Mutating an antibody Fv against a VapC family toxin

The target was a type II toxin-antitoxin system VapC family toxin from Sphingobacteriaceae: MKILLDAHTLIWFTEGDAKLSFNAKTEIAKDENQRFISIASLWEIVIKTSIGKLELNQSIIDVKTVLDVNNISLLGINFNHLSILLNLPQHHKDPFDRLIISQAISENLTIISSDQHFSAYPVPVIW

The starting binder was an antibody Fv with these heavy-chain and light-chain variable domains: VH: EVQLVQSGAEVKKPGESLKISCKGSGYNFTNSNIGWVRQMPGKGLEWMGYILIGKLKTRYSEKFKVQVTISADKSISTAYLQWSSLKASDTAMYYCARKDTRSKDISGYDVWGQGTLVTVSS VL: DIVMTQTPLSLSVTPGQPASISCRSSQSLTYLDIFILLHWYLQKPGQSPQLLIYEGSNRFSGVPDRFSGSGSGTDFTLKISRVEAEDVGVYYCMQSNAKSVTFGQGTKVEIK

Predicted starting complex, target first:
């Protein structure tokens, strides 16, 4: 199964945070799953840190090492993703969420997120 | 349950030192931003500063940065507010409050201590 | 420093009637049109402050739906659709960014 982590799921997984659900932890840890994080989610983390919404112990600059150690692939943004985003229903306004939903539709990924807004979209979600 | 419990009321004389405490429980204290808020009698809330428990990094309001010291002891999940020399004008209620630095949704102070009344009089 | 200005500073309301409190900041509290760094608190008589509304419009857990927050940029509003006796106290807006935290002056809400 190909899975796409959102920003907070990545943070909670890598820090062993109890906010991460048991189901999410189990699916991320399965060797047979392919794990992805969007470049858009990394950008979201940078923004939230800069405005004081996130106050992490570790530098975001160490993200590449964290991804490599956990076998998480970085997903870039392409025209197919943007084409789907252009026509995506506006159930909510978060541009980071809307982009990763579009990527998940395009790449046939399952989203791992606690955000209930994803249920309004045609994507499989695990939490 | 997530709680902040503050030390008891203090009656002091000008020039004395004081250290009041704020103990957190029911959550991972290391993922805390602990703020201190002063309320003078009959007045509004004034932010004094905070400490990021994970790195023990402090930030002060310009008004208070010379007057108080904010610190913490991670091993006992406790933050502190300290004066080296109290003044009568330090008479106030002092609250601690928590922000969870890992919360997805909530970015304000969502848990408050009960307050510590400090009375400084000759 | 960001200055937070509340109006009115005092409000006397007949039970069951609506109330509205304004908060104005000296700088925008909205980032990328989606991040709002403005919160509302209630301090009931003899109690610690409690969070009512976070990030402009989100009700904190256990807060009745008669409380609503709105606004963006520099102008924010807290509304109480029908004021009840338990709503008496002092209401504060608060901004929280990477540099500082600032409270408004407070709005005292009384019945009658």

Residues are numbered sequentially along each chain, without an antibody numbering scheme. All structures and binding effects described here were computed, and nothing was measured.

The site had a polar side and a hydrophobic side. The heavy-chain loops faced the polar side, which included the target loop from Gly52 to Asn57, the region around His8, Trp12 and Glu15, and the acidic Asp6 and Asp115. Light-chain CDR-L1 covered the hydrophobic side, formed by target Ile47, Ile51 and Phe96. Each step mutated the best design so far, called the parent, and was compared with it.

Step 1. Heavy-chain Y50F+D105Q changed Tyr50 in CDR-H2, which grazed target Glu55, and Asp105 in CDR-H3, whose backbone hydrogen-bonded to target Lys53. The pair was predicted to be tolerated, with no gain, so the parent was kept. Neither new residue held a lasting contact, and the backbone of heavy-chain Lys104 also lost its hydrogen bond to target Lys53. These bonds, and the tyrosine hydroxyl, probably contributed little.

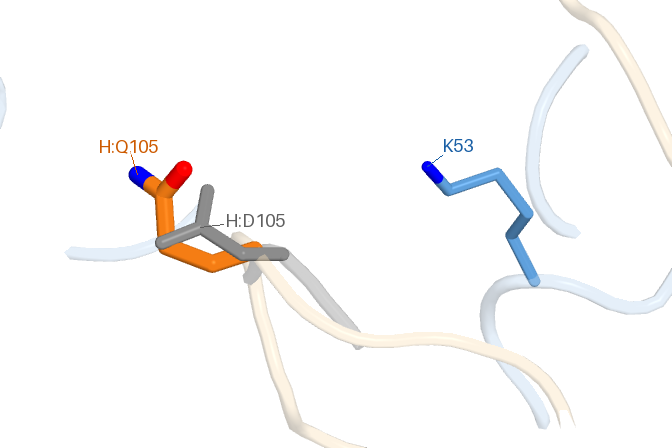
Heavy-chain D105Q is shown near target Lys53, with the old side chain gray, the new one orange and the target blue. In every panel, a dashed line is a polar contact in that particular model; some don't hold up in repeat predictions, and the text doesn't count them.

Step 2. Heavy-chain T101V replaced a CDR-H3 threonine that lay against target Glu55 and shared a backbone-to-backbone hydrogen bond with it. Predicted affinity held level, and the parent stayed. Valine, similar in shape to threonine, preserved both interactions. Elsewhere, heavy-chain Asn33 and Lys99 lost their polar contacts with target Glu55, and heavy-chain Lys104 lost its backbone bond to target Lys53. Backbone pairing and fit seemed to matter more at position 101 than the hydroxyl did.

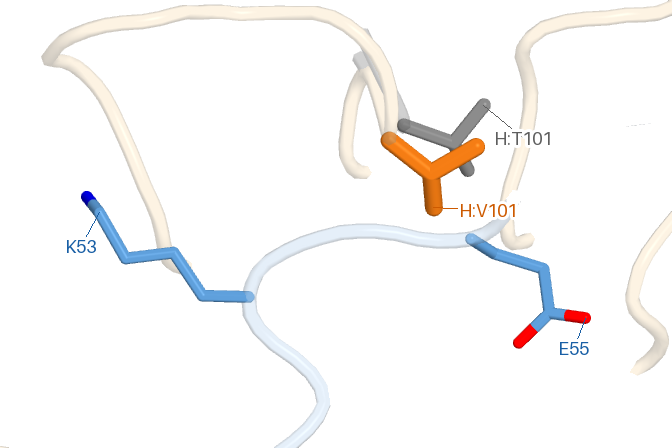
Heavy-chain T101V is shown with target Lys53 and Glu55.

Step 3. Heavy-chain T30S+Y50R+D100N was combined with light-chain Y31P. In the heavy chain, Thr30 of CDR-H1 had brushed target Asn57, Tyr50 had grazed target Glu55, and Asp100 of CDR-H3 had formed a salt bridge with target Lys19. Light-chain Tyr31 of CDR-L1 had covered target Ile47 and Ile51. Predicted affinity fell, and the mutations were dropped. Ser30 remained marginal and Arg50 gained a salt bridge to target Glu55, but Asn100 hardly reached target Lys19 and Pro31 kept only target Ile51. Heavy-chain Lys55 gained a backbone hydrogen bond to target Asn57, while heavy-chain Arg102 and Lys104 lost hydrogen bonds to target Glu55 and Lys53, respectively. The losses may have outweighed the gains, though no single mutation could be blamed.

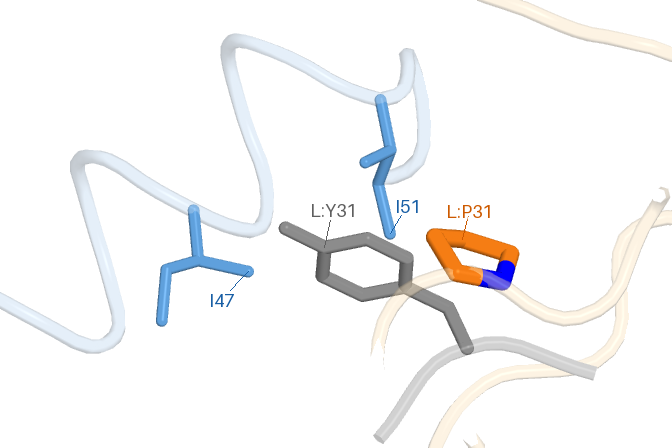
Light-chain Y31P is shown with target Ile47 and Ile51.

Step 4. Heavy-chain T30A+D100G+T101D+D105I altered Thr30, at the edge of target Asn57, and the CDR-H3 residues that bonded to target Lys19, Glu55 and Lys53, in that order. The combination was predicted to be severely damaging and was discarded. No reliable bound structure emerged, so new contacts could not be read. Plausibly, Asp101 placed a negative charge beside target Glu55, while Gly100 removed a salt bridge and loosened the loop.

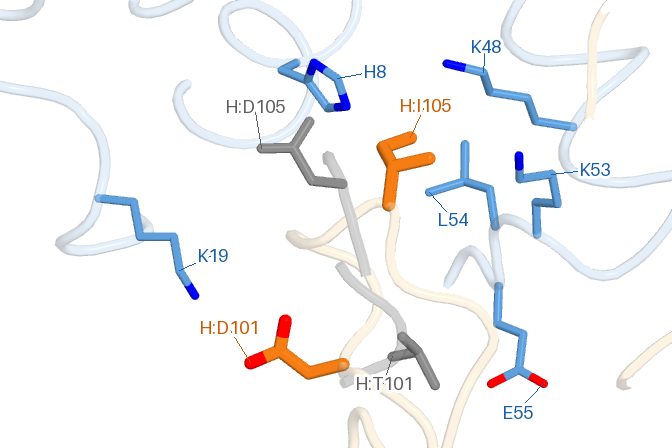
Heavy-chain T101D+D105I is shown with target residues including Lys19, Lys53 and Glu55.

Step 5. Heavy-chain K99M+R102Q+K104R, all in CDR-H3, came with light-chain I34G in CDR-L1. Lys99 had bonded to target Gly52 and Glu55. Arg102 had a salt bridge with target Glu15 and also contacted target Trp12, Glu55 and Leu56. Lys104 had paired with target Asp6 and Asp115 and touched target His8 and Lys53, while Ile34 had rested on target Pro95 and Phe96. Predicted affinity fell sharply, leaving the parent in place. The variant could not be placed on the target with confidence. Removing charged contacts and hydrophobic bulk together may have cost too much, but the share of each mutation was unknown.

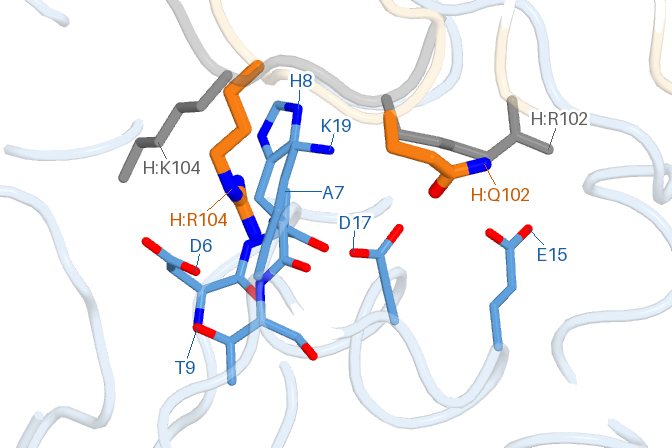
Heavy-chain K104R+R102Q is overlaid on the parent's pose, with target residues including Asp6, His8 and Glu15.

Step 6. Heavy-chain L52F+K104R changed Leu52 of CDR-H2, which leaned on target Glu55, and again the lysine that paired with target Asp6 and Asp115. This pair was predicted to be advantageous, and the variant became the parent. Phe52 reached target Leu56 as well as Glu55. Arg104 kept the salt bridge to target Asp6, lay against target His8, Trp12 and Asp115, and hydrogen-bonded to target Ser114. Heavy-chain Thr101 also gained a hydrogen bond to the backbone of target Glu55. Both mutations enlarged a side chain while keeping its character, which probably improved the fit, although neither was tested alone. K104R had also been part of step 5, a reminder that a damaging set does not condemn every member.

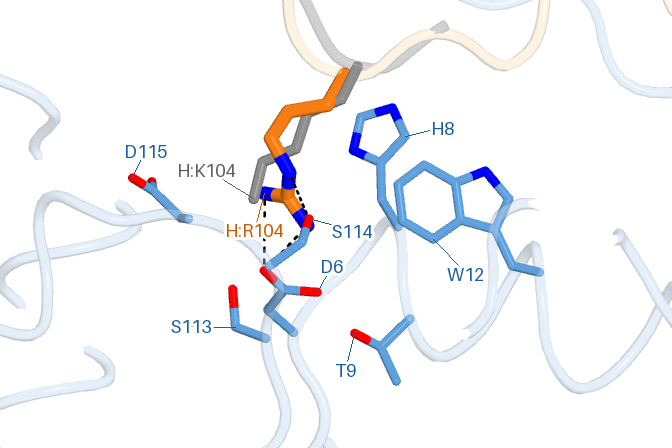
Heavy-chain K104R is shown with target residues including Asp6, His8, Trp12, Ser114 and Asp115.

Step 7. Heavy-chain Y50R was paired with light-chain Y31W. The first tyrosine had only skimmed target Glu55, and the second had sat on target Ile47 and Ile51. The result was a fall in predicted affinity, so neither mutation was kept. Arg50 again formed a salt bridge with target Glu55 and Trp31 touched both isoleucines, while light-chain Ala98 lost its packing against target Ile51. These contacts did not readily explain the fall. Y50R was shared with step 3, which cast suspicion on it, but light-chain Tyr31 had changed both times too.

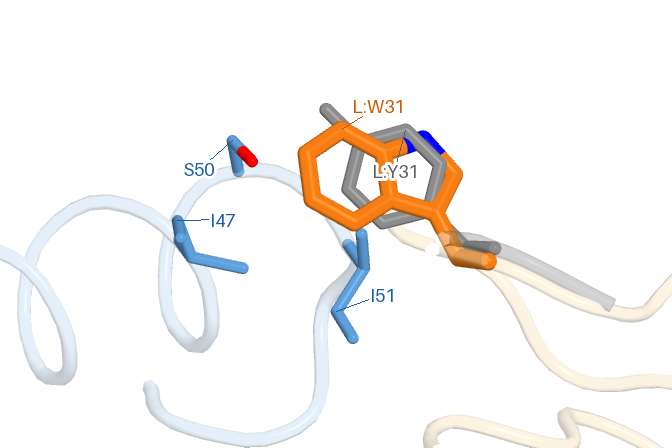
Light-chain Y31W is shown with target Ile47, Ser50 and Ile51.

Step 8. Heavy-chain K55L+R102S replaced Lys55 of CDR-H2, which lay along target Asn57, and Arg102, which engaged target Trp12, Glu15, Glu55 and Leu56. The pair was predicted to be highly damaging and was set aside. The modelled complex was too uncertain to show contacts. A likely cause was that serine is too short to fill the space between target Glu15 and Leu56, though K55L may have contributed.

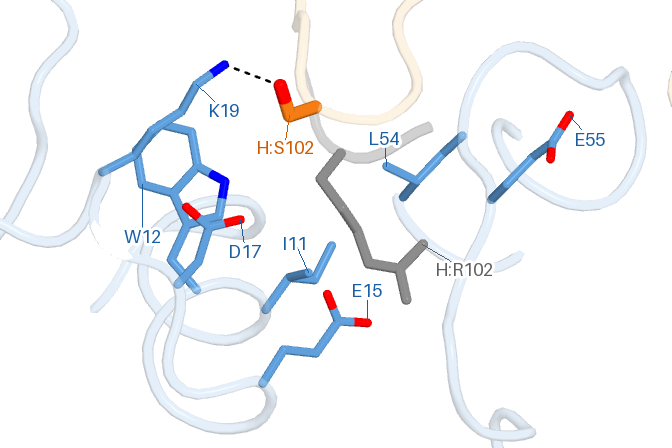
Heavy-chain R102S is shown with target residues including Trp12, Glu15 and Glu55.

Step 9. Heavy-chain D105L was joined by light-chain F35G. Asp105 now made only a glancing contact with target Lys53, whereas Phe35 of CDR-L1 nestled among target Ile47, Lys48, Ile51, Lys53 and Phe96. Predicted affinity fell steeply, and the parent was retained. There was no dependable bound model to inspect. Since position 105 had accepted glutamine in step 1, stripping the aromatic ring from the hydrophobic patch was the likelier cause, but leucine at 105 was not tested separately.

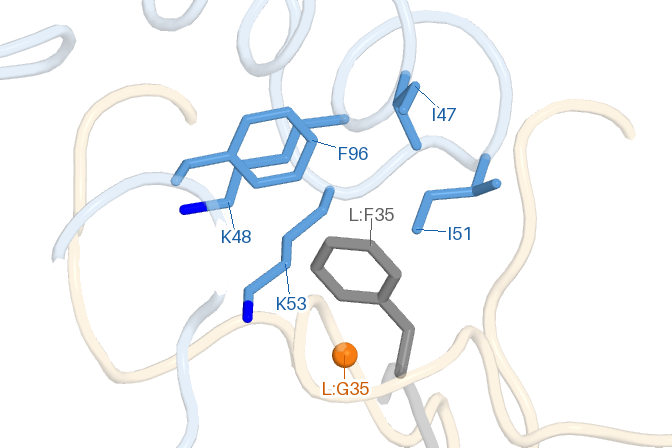
Light-chain F35G is shown with target Ile47, Lys48, Ile51, Lys53 and Phe96.

Step 10. Light-chain I34V shortened the CDR-L1 isoleucine that touched target Pro95. The mutation was predicted to be tolerated and was not carried forward. Valine still reached target Pro95, suggesting that isoleucine's extra carbon added little at this edge of the patch.

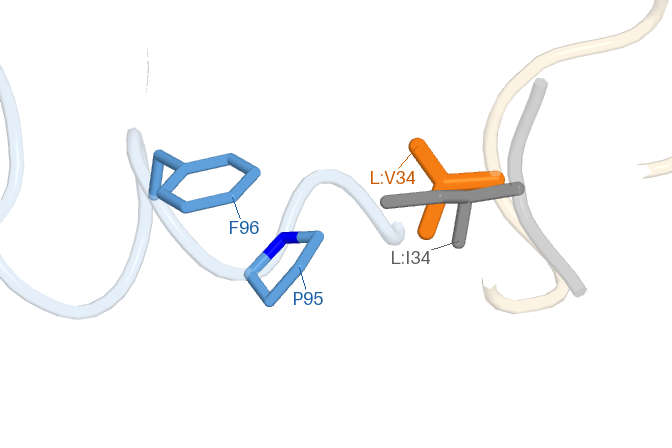
Light-chain I34V is shown with target Pro95 and Phe96.

Step 11. Heavy-chain R102H exchanged the arginine that formed a salt bridge with target Glu15, rested on target Leu56 and hydrogen-bonded to target Trp12 and Glu55. Predicted affinity rose, making this the new parent. His102 kept the backbone hydrogen bond to target Trp12 and the packing against target Glu15 and Leu56. It traded the salt bridge for a hydrogen bond to target Glu15, gave up the bond to target Glu55 and newly touched target Ile11. The gain came even though heavy-chain Asp100 now sat near the like-charged target Asp17. As the only mutation, R102H earned the credit, probably because a compact polar ring suited this partly hydrophobic spot better than a long, flexible, charged chain.

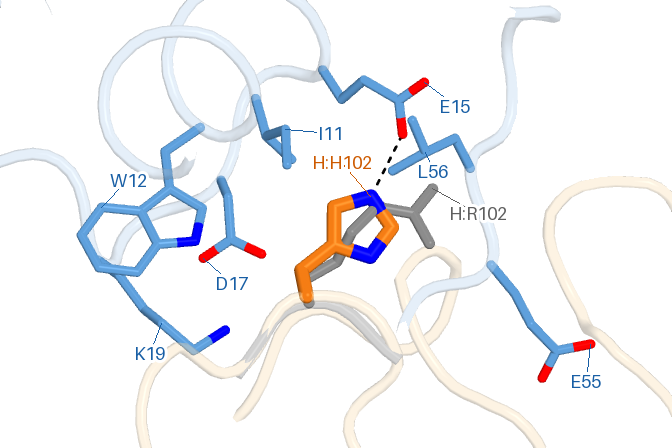
Heavy-chain R102H is shown with target residues including Ile11, Trp12, Glu15 and Leu56.

Step 12. Heavy-chain N31Y+T101Y+H102W was combined with light-chain Y31L. In the heavy chain, Asn31 of CDR-H1 had hydrogen-bonded to target Asp17 and Asn57, Thr101 had paired with target Glu55, and His102 had sat among target Ile11, Trp12, Glu15 and Leu56. Light-chain Tyr31 had covered target Ile47 and Ile51. A large fall in predicted affinity followed, and the set was rejected. No trustworthy binding arrangement was found. Three bulkier aromatic residues may have crowded a close-fitting surface while removing side-chain hydrogen bonds.

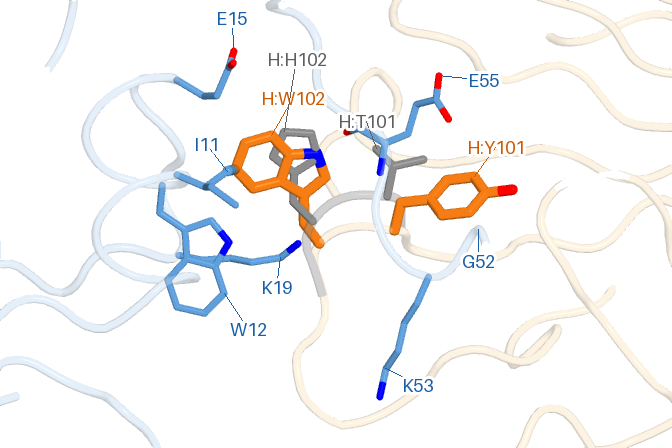
Heavy-chain H102W+T101Y is shown with target residues including Ile11, Trp12, Glu15 and Glu55.

Step 13. Heavy-chain N28T+N33R+K99M came with light-chain L32E. In CDR-H1, Asn28 had hydrogen-bonded to the backbone of target Gly16, and Asn33 to target Glu55. Lys99 had bonded to the backbone of target Gly52, and Leu32 of CDR-L1 had touched target Ile47. The set was predicted to be advantageous, and all four mutations passed into the parent. Thr28 lay against target Asp17 and hydrogen-bonded to the backbone of target Ala18, while Arg33 formed a salt bridge with target Glu55. Met99 scarcely met target Gly52, and Glu32 had no persistent contact. Light-chain Glu55 gained packing against target Lys53, and light-chain Ile34 left target Pro95. The new CDR-H1 contacts plausibly outweighed the losses, but no mutation was isolated.

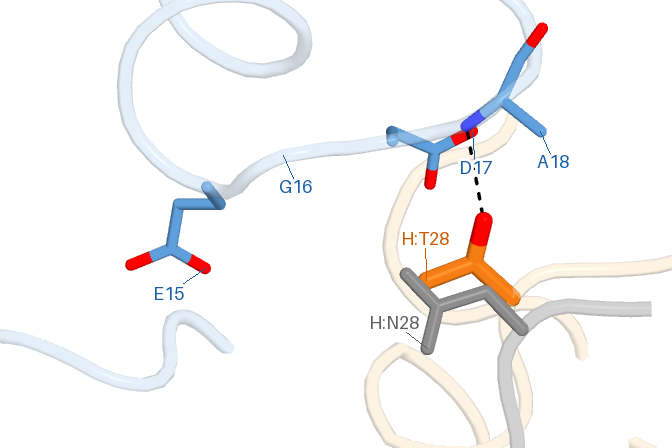
Heavy-chain N28T is shown with target Glu15, Gly16, Asp17 and Ala18.

Step 14. Light-chain D33F replaced a CDR-L1 aspartate that had no stable contact with the target. Predicted affinity was essentially unchanged, and the parent remained. Phenylalanine found no lasting partner either, which probably explained why so large a change in chemistry mattered so little.

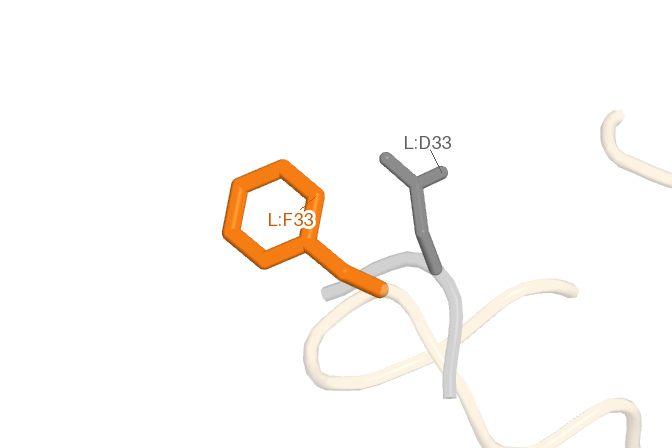
Light-chain D33F is shown, with no target residue near enough to be drawn.

Step 15. Light-chain F35Y added a hydroxyl to the ring that now lay against target Ile47, Lys48 and Ile51. It was predicted to be tolerated, without displacing the parent. Tyr35 kept those contacts and also reached target Lys53. Read alongside step 9, this suggested that the ring did the useful work and the hydroxyl was optional.

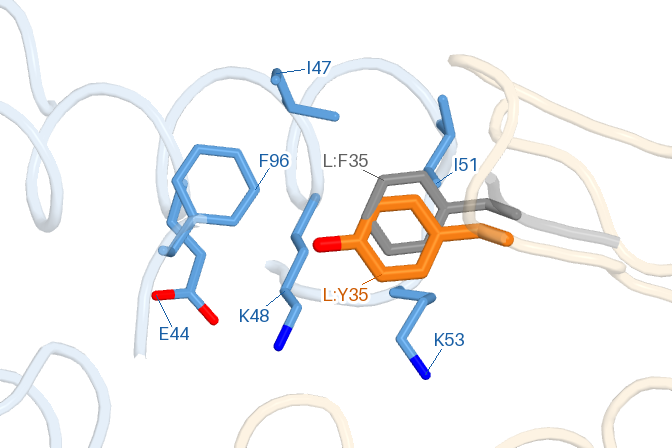
Light-chain F35Y is shown with target residues including Ile47, Lys48, Ile51 and Lys53.

Step 16. Light-chain Y31H put a smaller ring in place of the tyrosine on target Ile47 and Ile51. Predicted affinity stayed about the same, and the parent was kept. His31 retained only target Ile51. The contact with target Ile47 therefore seemed dispensable at this position, perhaps because light-chain Phe35 also covered that residue.

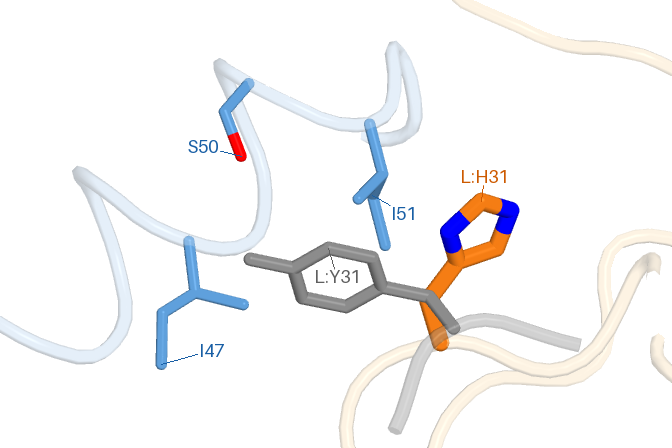
Light-chain Y31H is shown with target Ile47, Ser50 and Ile51.

The best design was the parent produced in step 13. It carried heavy-chain N28T+N33R+L52F+K99M+R102H+K104R and light-chain L32E. Its predicted affinity was far above that of the starting Fv, and its interface was modelled with confidence.

Its sequence was: VH: EVQLVQSGAEVKKPGESLKISCKGSGYTFTNSRIGWVRQMPGKGLEWMGYIFIGKLKTRYSEKFKVQVTISADKSISTAYLQWSSLKASDTAMYYCARMDTHSRDISGYDVWGQGTLVTVSS VL: DIVMTQTPLSLSVTPGQPASISCRSSQSLTYEDIFILLHWYLQKPGQSPQLLIYEGSNRFSGVPDRFSGSGSGTDFTLKISRVEAEDVGVYYCMQSNAKSVTFGQGTKVEIK

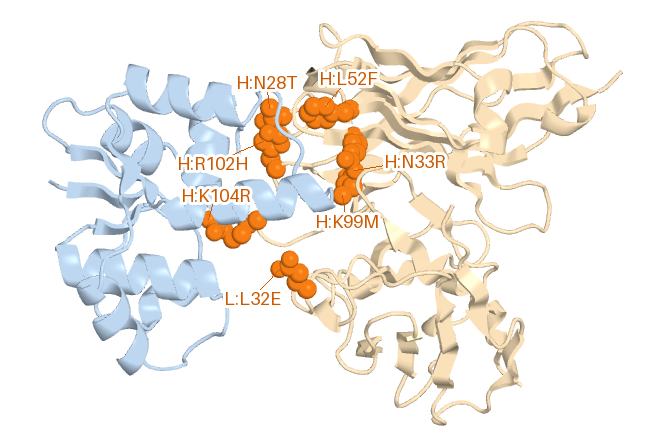
The whole final complex is shown with the target pale blue, the binder pale orange and the side chains that differ from the start as orange spheres.

On the polar side of this target, the predictions favored a closely fitted heavy-chain CDR-H3. The clearest preference was for histidine at 102, against target Ile11, Glu15 and Leu56. Position 104 held a positive side chain facing target Asp6, arginine in the best design, and 101 accepted a small branched residue, threonine or valine, whose backbone paired with target Glu55. Heavy-chain Asp100 and Asn31 supplied further polar contacts. Heavy-chain Phe52 and Arg33 at target Glu55, and heavy-chain Thr28 beside target Asp17, were favored as members of combinations.

On the hydrophobic side, the predictions favored keeping an aromatic ring at light-chain 35 over target Ile47 and Ile51, supported by light-chain Leu37 and by tyrosine or histidine at light-chain 31. Light-chain Glu55 supplied a negative charge for target Lys53 nearby, while light-chain 33 and 34 tolerated their single mutations.

The changes to avoid were all seen in combinations, so each is a suspect only. They included glycine at light-chain 34 or 35, serine, glutamine or tryptophan at heavy-chain 102, aspartate or tyrosine at heavy-chain 101, and the loss of heavy-chain Asp100. Arginine at heavy-chain 50 also belonged here, since both variants carrying it gained a salt bridge and still fell in predicted affinity.